Client: The target is SoxR, a transcriptional regulator of sulfur oxidation from Alphaproteobacteria.

Target sequence: MGGYLALPDGQSLDHGEPQHTDRPAVEDALLPTSALCHEDLQTEARAAADFLKAMGHEGRLLMLYHLCERDCSVTELEKLILSRQAAVSQQLARLRHEKLVTTRREGNQIIYSLADERVREAVLLMQRMFRQPKF

Starting minibinder: MKDVKKMTIDEIFEYIGELYYEGMQNGLSEEIRSILDEAVEELARLGGDEEKLEIAKIMVEELYNQ

Predicted structure:
């Protein structure tokens, strides 16, 4: 803090440095970790670890990337990720078991969707972290 | 019908995936169930790929309970 904080003109104290953020997330903020008992923390950590383990496979991530944009059948994913039907089915079974995707029947096809917005947010975060900028 | 005892781990896993897809689309026949039971047993006997075995068990359990 250089000498004087309150020069009336120019805001010379920190004038190029905004110190606040305008986010309404406080109303949706998580309880602090210190407010949780150990058993609740363990339950939360286990669920998050299982979720991360389910995503921790290249083929599963590729399918989740496409499912973020639209619902797909096995045949459509097969074409999108250039993989055989059996390989796609194998990884979709894992994703469904771990509740990262859900299914519905449309005519003679089974259509896969992301299970919820939690999954979409996590996948978009992975994309944002690793997507290379175009030049 | 393919003889799973003559297959590699990767071939068995691929075959399980094909049969799983057929069963999910068109329903589980007793023939497909018998082949799947044998294929999972052979995959377990060969060992060496715990993740493939886990996924195979997930697939057959789901199909058997539909």
């Amino acid at each position: 803090m250089g000498g004087y904080l309150a020069l009336p003109d120019g805001q010379s104290l920190d004038h190029g440095e905004p110190q606040h953020t305008d986010r309404p997330a406080v109303e949706d903020a998580l309880l602090p970790t210190s407010a949780l008992c150990h058993e609740d923390l363990q339950t939360e950590a286990r669920a998050a670890a299982d979720f991360l383990k389910a995503m921790g496979h290249e083929g599963r991530l590729l399918m989740l990337y496409h499912l973020c944009e639209r619902d797909c059948s096995v045949t459509e994913l097969e074409k999108l990720i250039l993989s055989r039907q059996a390989a796609v089915s194998q990884q979709l079974a894992r994703l469904r078991h771990e509740k990262l995707v859900t299914t519905r029947r449309e005519g003679n096809q089974i259509i896969y969707s992301l299970a919820d917005e939690r999954v979409r947010e996590a996948v978009l975060l992975m994309q944002r972290m690793f997507r290379q900028p175009k030049f | 019908m393919k003889d799973v005892k003559k297959m590699t781990i990767d071939e068995i896993f691929e075959y399980i995936g094909e049969l799983y897809y057929e069963g999910m689309q068109n329903g589980l026949s007793e023939e497909i169930r018998s082949i799947l039971d044998e294929a999972v047993e052979e995959l377990a006997r060969l060992g060496g790929d715990e993740e493939k075995l886990e996924i195979a068990k997930i697939m057959v359990e789901e199909l058997y309970n539909q």

Consultant: Every structure and outcome here is a computational prediction, with no assay behind it.

Client: In the binder's first helix, Phe13 touches target Gln90, Glu14 pairs with target Arg84, and the Met24 backbone hydrogen-bonds to target Arg105. Does F13L/E14Y/M24I outperform the starting design?

Consultant: No, it is predicted to underperform badly, so the start remains the parent, the design we build on. No reliable pose emerges. Losing the charge opposite target Arg84 may hurt, but the changes cannot be separated.

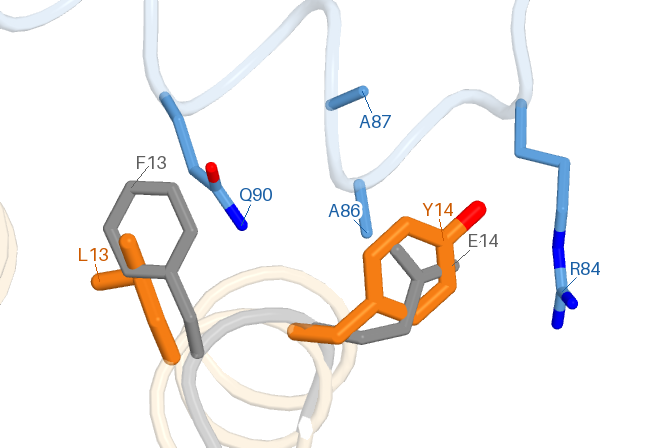
E14Y and F13L near target Arg84, Ala86 and Gln90, with old side chains gray, new ones orange and target residues blue. In every panel, a dashed line is a polar contact in that particular model; the text counts only contacts that most of the models share.

Client: Binder Gln25 hydrogen-bonds to the backbone of target Asn108, in a loop. Is Q25K favourable or unfavourable for binding?

Consultant: Unfavourable, by prediction, and the binder's placement becomes uncertain. In this parent's pose, lysine may be a poor substitute for the bonding amide.

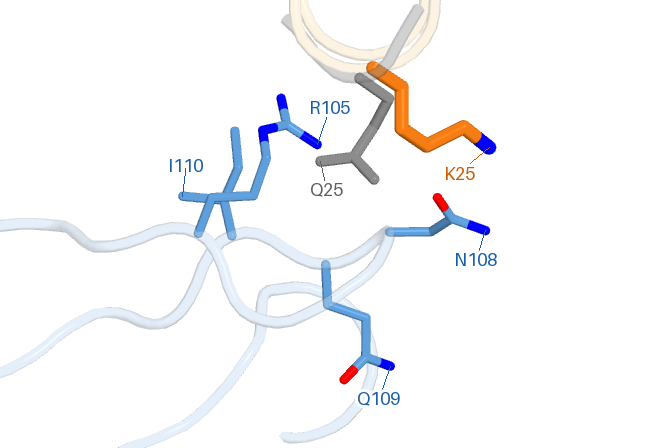
Q25K laid onto the parent's pose, beside target Arg105, Asn108 and Ile110.

Client: Tell me what F13Q/Q25M/E62T does to affinity. Besides the contacts with target Gln90 and Asn108, it alters the binder's third helix, where Glu62 forms a salt bridge with target Arg96.

Consultant: It lowers predicted affinity, leaving no trustworthy pose. Threonine lacks the charge and methionine the amide, and either loss could matter.

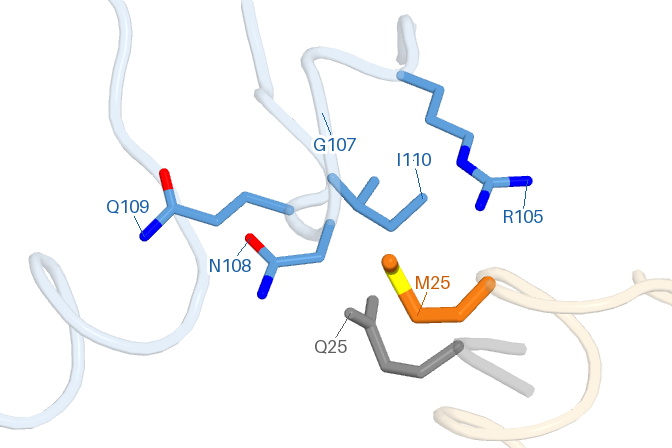
Q25M beside target Arg105, Asn108 and Ile110.

Client: Binder Tyr20 rests against target Ser89 and Ala93. Does changing it along with Phe13 and Gln25, in F13S/Y20N/Q25F, reduce the binder's hold?

Consultant: Yes, the predicted hold is greatly reduced. Replacing aromatic rings with small polar groups may cost packing, but the complex is too uncertain to show that.

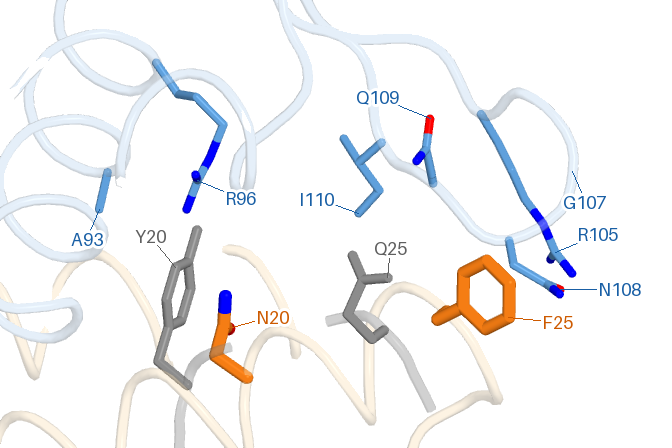
Q25F and Y20N with target Ala93, Arg96, Arg105 and Asn108.

Client: How does binding shift, if at all, with E14D/Y21F/E62D? The binder's glutamates pair with target Arg84 and Arg96, and its Tyr21 lies against target Val74 and Gln85.

Consultant: Predicted binding shifts upward, and this becomes the parent. The aspartates keep the salt bridges, and phenylalanine keeps the ring's contacts. Binder Ile58 gains target Arg94, while binder Met24 and Glu51 lose target Ile110 and Arg60, respectively. Shorter acids may give up less freedom on pairing, though no single change can take the credit.

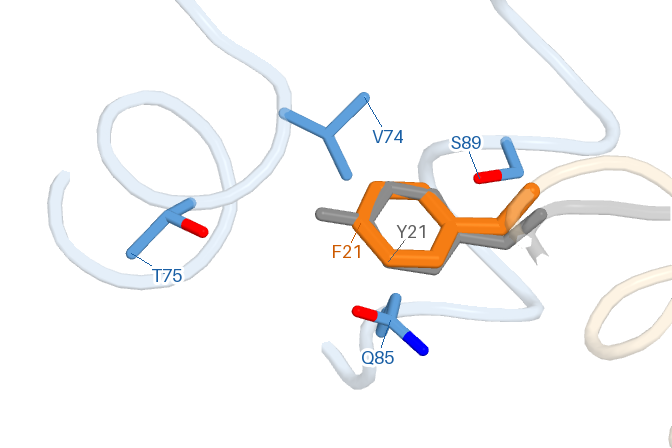
Y21F among target Val74, Thr75, Gln85 and Ser89.

Client: Binder Gly17 grazes target Ala86, Ser89 and Gln90, binder Gly23 has no stable partner, and binder Gln25 bonds to target Arg105 and Asn108. Does G17S/G23A/Q25K outperform the new parent?

Consultant: No, it is expected to bind far worse, and its pose is unresolved. Q25K hurt by itself earlier and may contribute here.

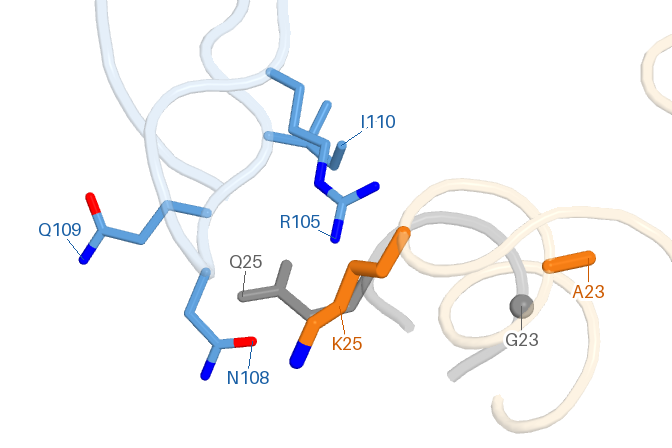
Q25K and G23A near target Arg105, Asn108 and Ile110.

Client: Is R45K/I58D/D62E favourable or unfavourable? In the binder, Arg45 on the second helix makes no lasting contact, Ile58 meets target Arg94 and His97, and Asp62 pairs with target Arg96.

Consultant: Strongly unfavourable in the prediction, with no dependable placement. One plausible cost is putting aspartate, which prefers water, where a hydrophobic side chain packs.

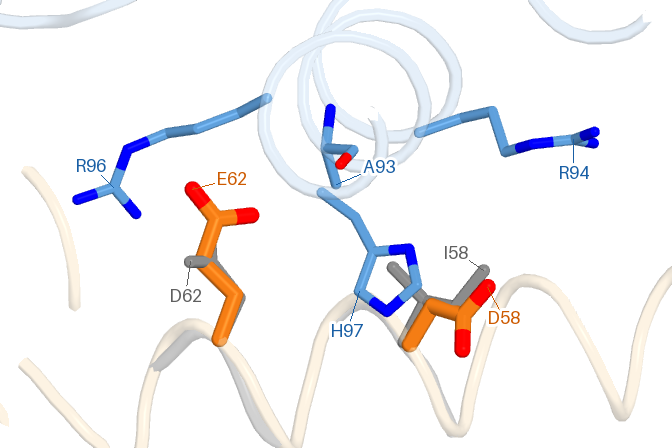
I58D and D62E laid onto the parent's pose, by target Ala93, Arg94, Arg96 and His97.

Client: What does M24E/Q25Y/Q66E do to affinity? The backbones of binder Met24 and Gln25 bond to target Arg105, and the binder's terminal Gln66 just brushes target Arg96.

Consultant: It lowers computed affinity sharply. The new glutamates pair with target Arg96, and the tyrosine lies along target Asn108 to Ile110. Meanwhile binder Ile58 and Asp62 lose packing on target Arg94 and Arg96, respectively. Crowding acids around one arginine may be costly, but the contacts do not clearly explain the drop.

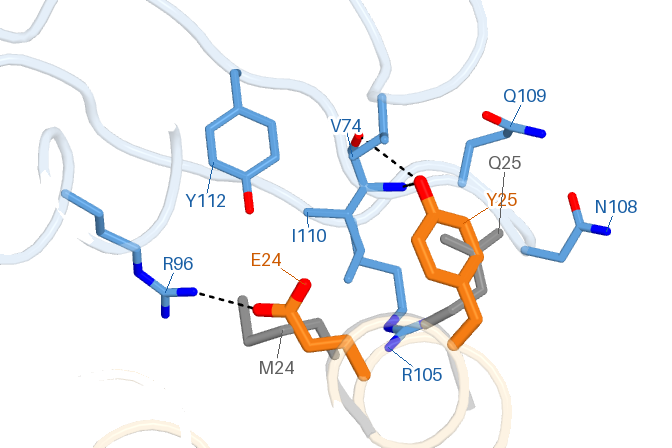
Q25Y and M24E with target Arg96, Arg105, Asn108 and Ile110.

Client: Does M24W/I58F/D62E weaken the hold? The old residues meet target Arg105, Arg94 with His97, and Arg96, in that order.

Consultant: Yes, the modelled hold is much weaker. The tryptophan reaches target Ile110, the phenylalanine lies on target Arg96 and His97, and the glutamate keeps the salt bridge. However, the backbone bonds to target Arg105 disappear, and binder Tyr20 leaves target Ser89 and Ala93. The larger rings may disturb the fit.

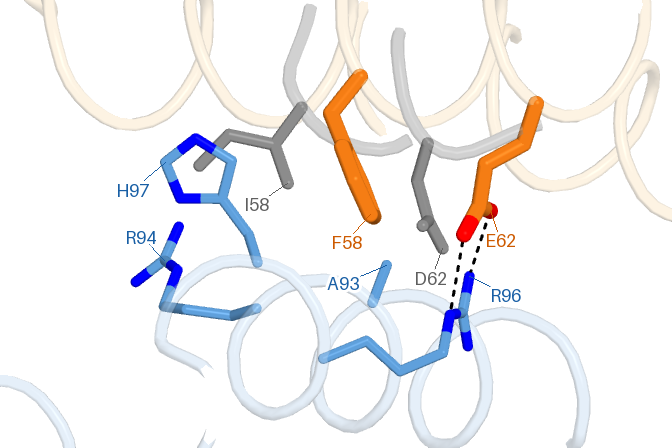
I58F and D62E facing target Ala93, Arg94, Arg96 and His97.

Client: Binder Asp14 pairs with target Arg84, binder Phe21 covers target Val74 and Gln85, and binder Gln66 is peripheral. Which way does binding move with D14H/F21P/Q66M?

Consultant: Far downward, by prediction, and no convincing complex forms. Proline removes the ring and probably distorts the first helix, while histidine gives up the negative charge.

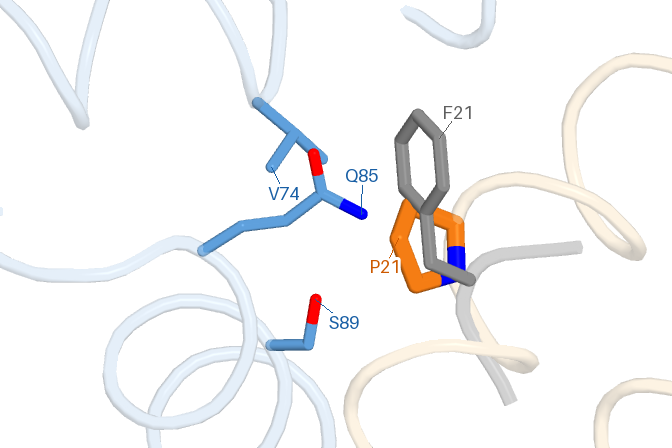
F21P opposite target Val74, Gln85 and Ser89.

Client: Does F21S/Q25W/I58H outperform the parent? These binder positions touch target Val74, Asn108 and His97, respectively, among others.

Consultant: No, its predicted binding falls far short, with no clear pose to inspect. Polar replacements for binder Phe21 and Ile58 could weaken packing on both contacting helices.

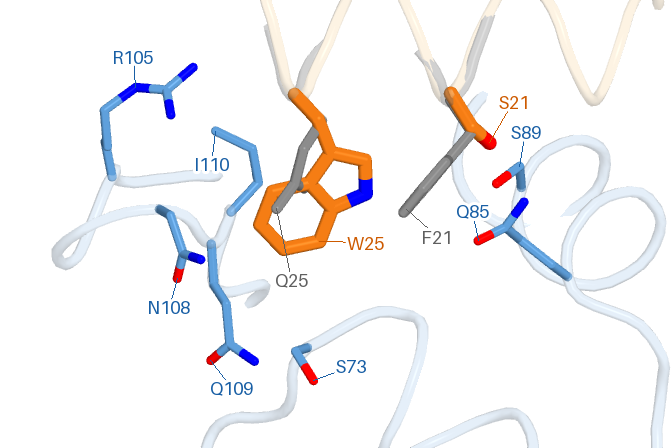
Q25W and F21S laid onto the parent's pose, near target Gln85, Ser89, Arg105 and Asn108.

Client: Binder Met59 sits against target Gln90 and Ala93. Is F21Y/Q25E/M59L, which also alters the contacts with target Gln85 and Asn108, favourable or unfavourable?

Consultant: Unfavourable, as modelled. The tyrosine adds a hydrogen bond to target Gln85, the glutamate bonds to the target backbone at Ile110 instead of Asn108, and leucine keeps methionine's partners. These contacts offer no obvious explanation.

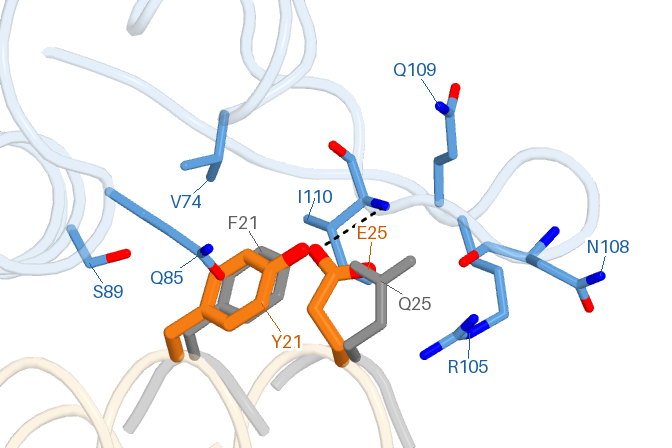
Q25E and F21Y with target Val74, Gln85, Asn108 and Ile110.

Client: Tell me what Y20A does to affinity. Binder Tyr20 still lies against target Ser89 and Ala93.

Consultant: It raises predicted affinity and gives us a new parent. Alanine makes no steady contact, but the binder repositions. Its Asp14 now bonds to target Gln90, its Gly17 backbone bonds to target Ser89, and its Phe21 reaches target Glu78. The bonds from binder Met24 and Gln25 to target Arg105 and Asn108 go. Removing the bulky ring probably lets the first helix settle better.

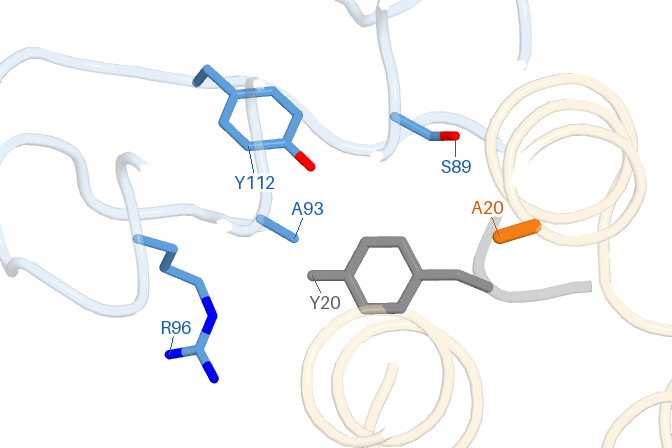
Y20A beside target Ser89, Ala93, Arg96 and Tyr112.

Client: Does D14E/F21Y/D62E reduce the hold? Binder Asp14 engages target Arg84 and Gln90, binder Phe21 nestles among target Val74, Glu78, Gln85 and Val88, and binder Asp62 pairs with target Arg96.

Consultant: Yes, the expected hold drops steeply, and the pose becomes unreliable. This reverses the earlier accepted trio, suggesting that the shorter acids, the ring without a hydroxyl, or both still matter after repositioning.

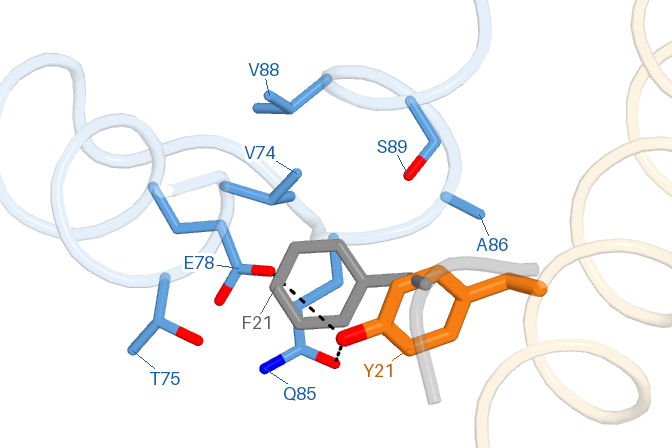
F21Y among target Val74, Glu78, Gln85 and Val88.

Client: How does binding shift with G17S/Q25K/E54Q? Binder Gly17 bonds through its backbone to target Ser89, binder Gln25 now only skims the target around Thr75 and Asn108, and binder Glu54 hardly reaches target His97.

Consultant: Upward, in the prediction, so this variant becomes the parent. Serine keeps the backbone bond, fits against target Ala86 and hydrogen-bonds to target Gln90. Binder Gln54 settles on target His97, although binder Asp14 loses its salt bridge. The serine and glutamine contacts may outweigh that loss. Lysine makes little contact and is perhaps tolerated because the bond to target Asn108 is already gone.

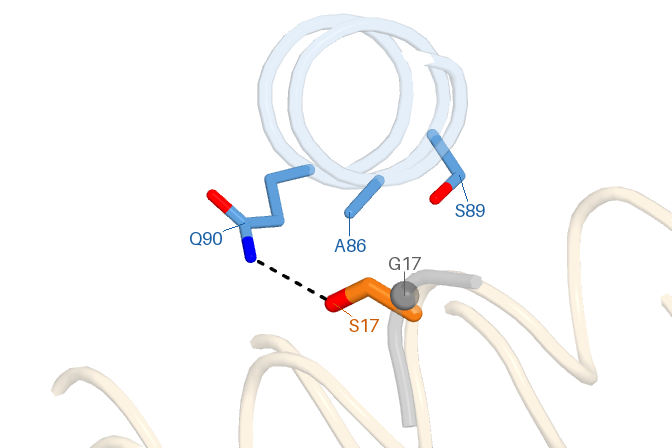
G17S with target Ala86, Ser89 and Gln90.

Client: Binder Gln66 now bonds to target Thr103 and Arg105, while binder Lys25 and Leu63 only graze the target. Does K25L/L63F/Q66L outperform this parent?

Consultant: No, it is predicted to underperform by a wide margin. Binder Leu66 touches target Thr103 and Ile110 but cannot make a side-chain hydrogen bond, and the other new residues contribute little contact. Binder Met24 also loses its backbone pairing with target Ile110. Weaker hydrogen bonding to the target's strands may be responsible.

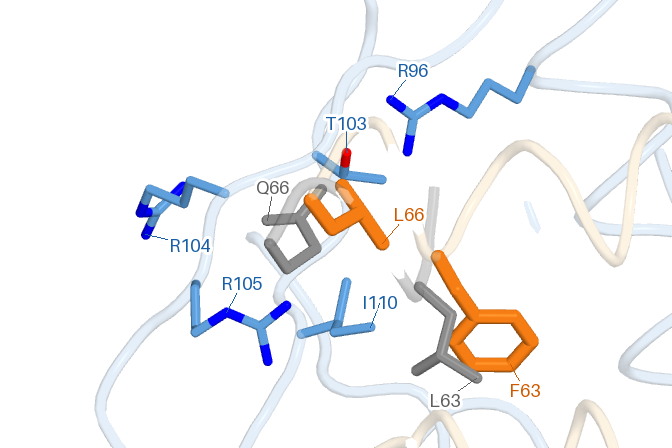
Q66L and L63F near target Thr103, Arg105 and Ile110.

Client: Binder Gln54 leans on target His97. Is Q54Y favourable or unfavourable?

Consultant: Very unfavourable for computed binding. Tyrosine adds a hydrogen bond to target His97 and binder Asp14 regains target Arg84, yet binder Ile55 comes off target Ala93. The ring may displace the third helix, though the contacts hardly account for so large a fall.

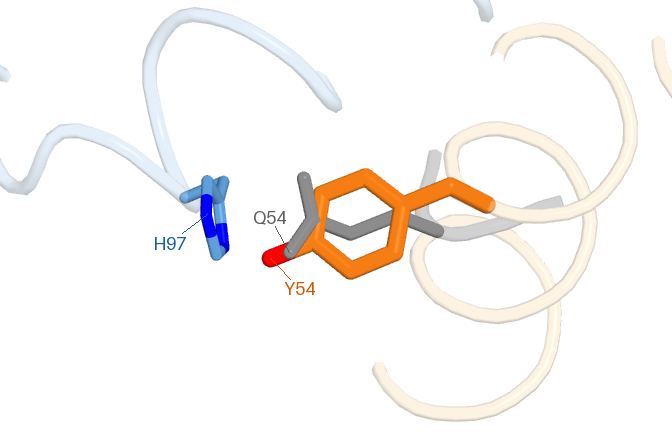
Q54Y beside target His97.

Client: What does I58M do to affinity? Binder Ile58 fits against target Ala93, Arg96 and His97.

Consultant: It lowers the expected affinity. Of those partners, methionine keeps only His97, which binder Gln54 no longer packs against, although binder Met59 gains target Ala93. Branched isoleucine probably fills this site better than a flexible chain.

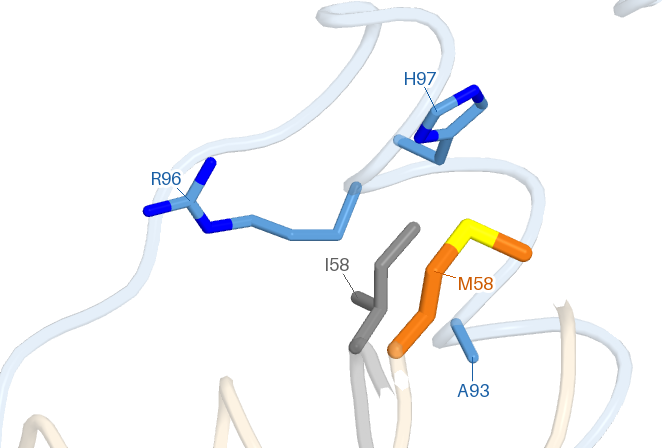
I58M facing target Ala93, Arg96 and His97.

Client: Binder Asp14 bonds to target Gln90, and binder Glu51 and Asp62 pair with target Arg94 and Arg96. Does D14A/E51Q/D62L loosen the hold?

Consultant: Yes, the predicted hold is far looser, with no settled pose, so the parent stays. Removing these acids probably sacrifices attraction to an arginine-rich surface, though their separate shares are unknown.

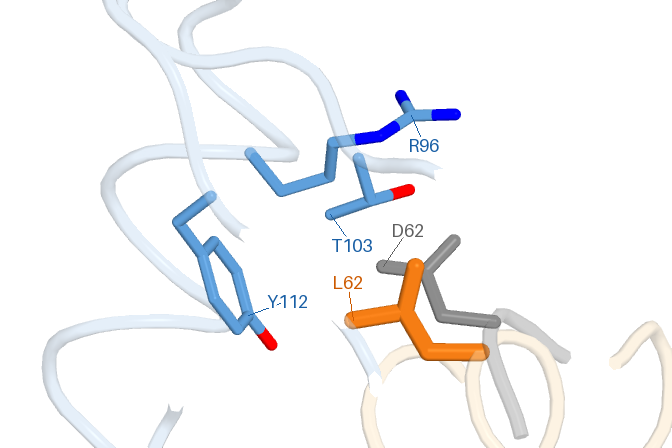
D62L near target Arg96, Thr103 and Tyr112.

Client: Which design comes out best overall?

Consultant: The one carrying E14D/G17S/Y20A/Y21F/Q25K/E54Q/E62D. It is predicted to bind far better than the start, and its interface is modelled with confidence.

Final sequence: MKDVKKMTIDEIFDYISELAFEGMKNGLSEEIRSILDEAVEELARLGGDEEKLQIAKIMVEDLYNQ

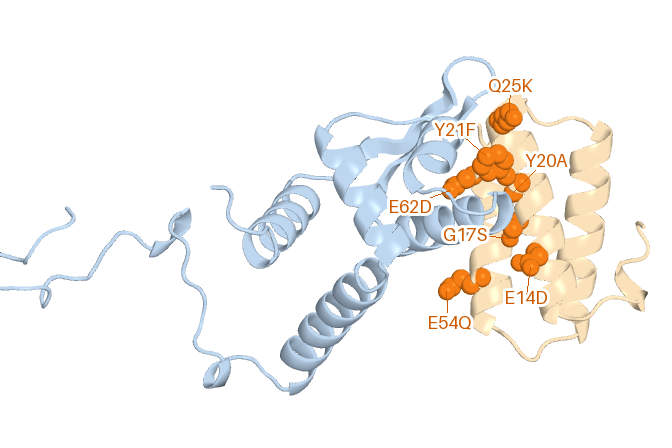
The final complex, with the target pale blue, the binder pale orange and side chains that differ from the start as orange spheres.

Client: What does this target want from a binder?

Consultant: The predictions favour a first helix that fits closely against target Ala86, Ser89 and Gln90. On the binder, that means small residues at 17 and 20, a short acid at 14, and phenylalanine at 21 to reach target Val74 and Val88. Only the benefit of alanine at 20 is shown in isolation; the others arrive in groups.

On the binder's third helix, they favour isoleucines at 55 and 58 over the target stretch from Ala93 to His97, glutamine rather than tyrosine at 54, and acids at 51 and 62 facing target Arg94 and Arg96. Binder Gln66 and the backbone of binder Met24 add hydrogen bonds to the target's strands.

They disfavour variants that strip away the acids, put proline or serine at binder position 21, or replace binder Ile58. Extra contacts alone do not ensure better predicted binding, and context matters: lysine at binder position 25 hurts in the starting pose, yet belongs to the best design once the pose has moved.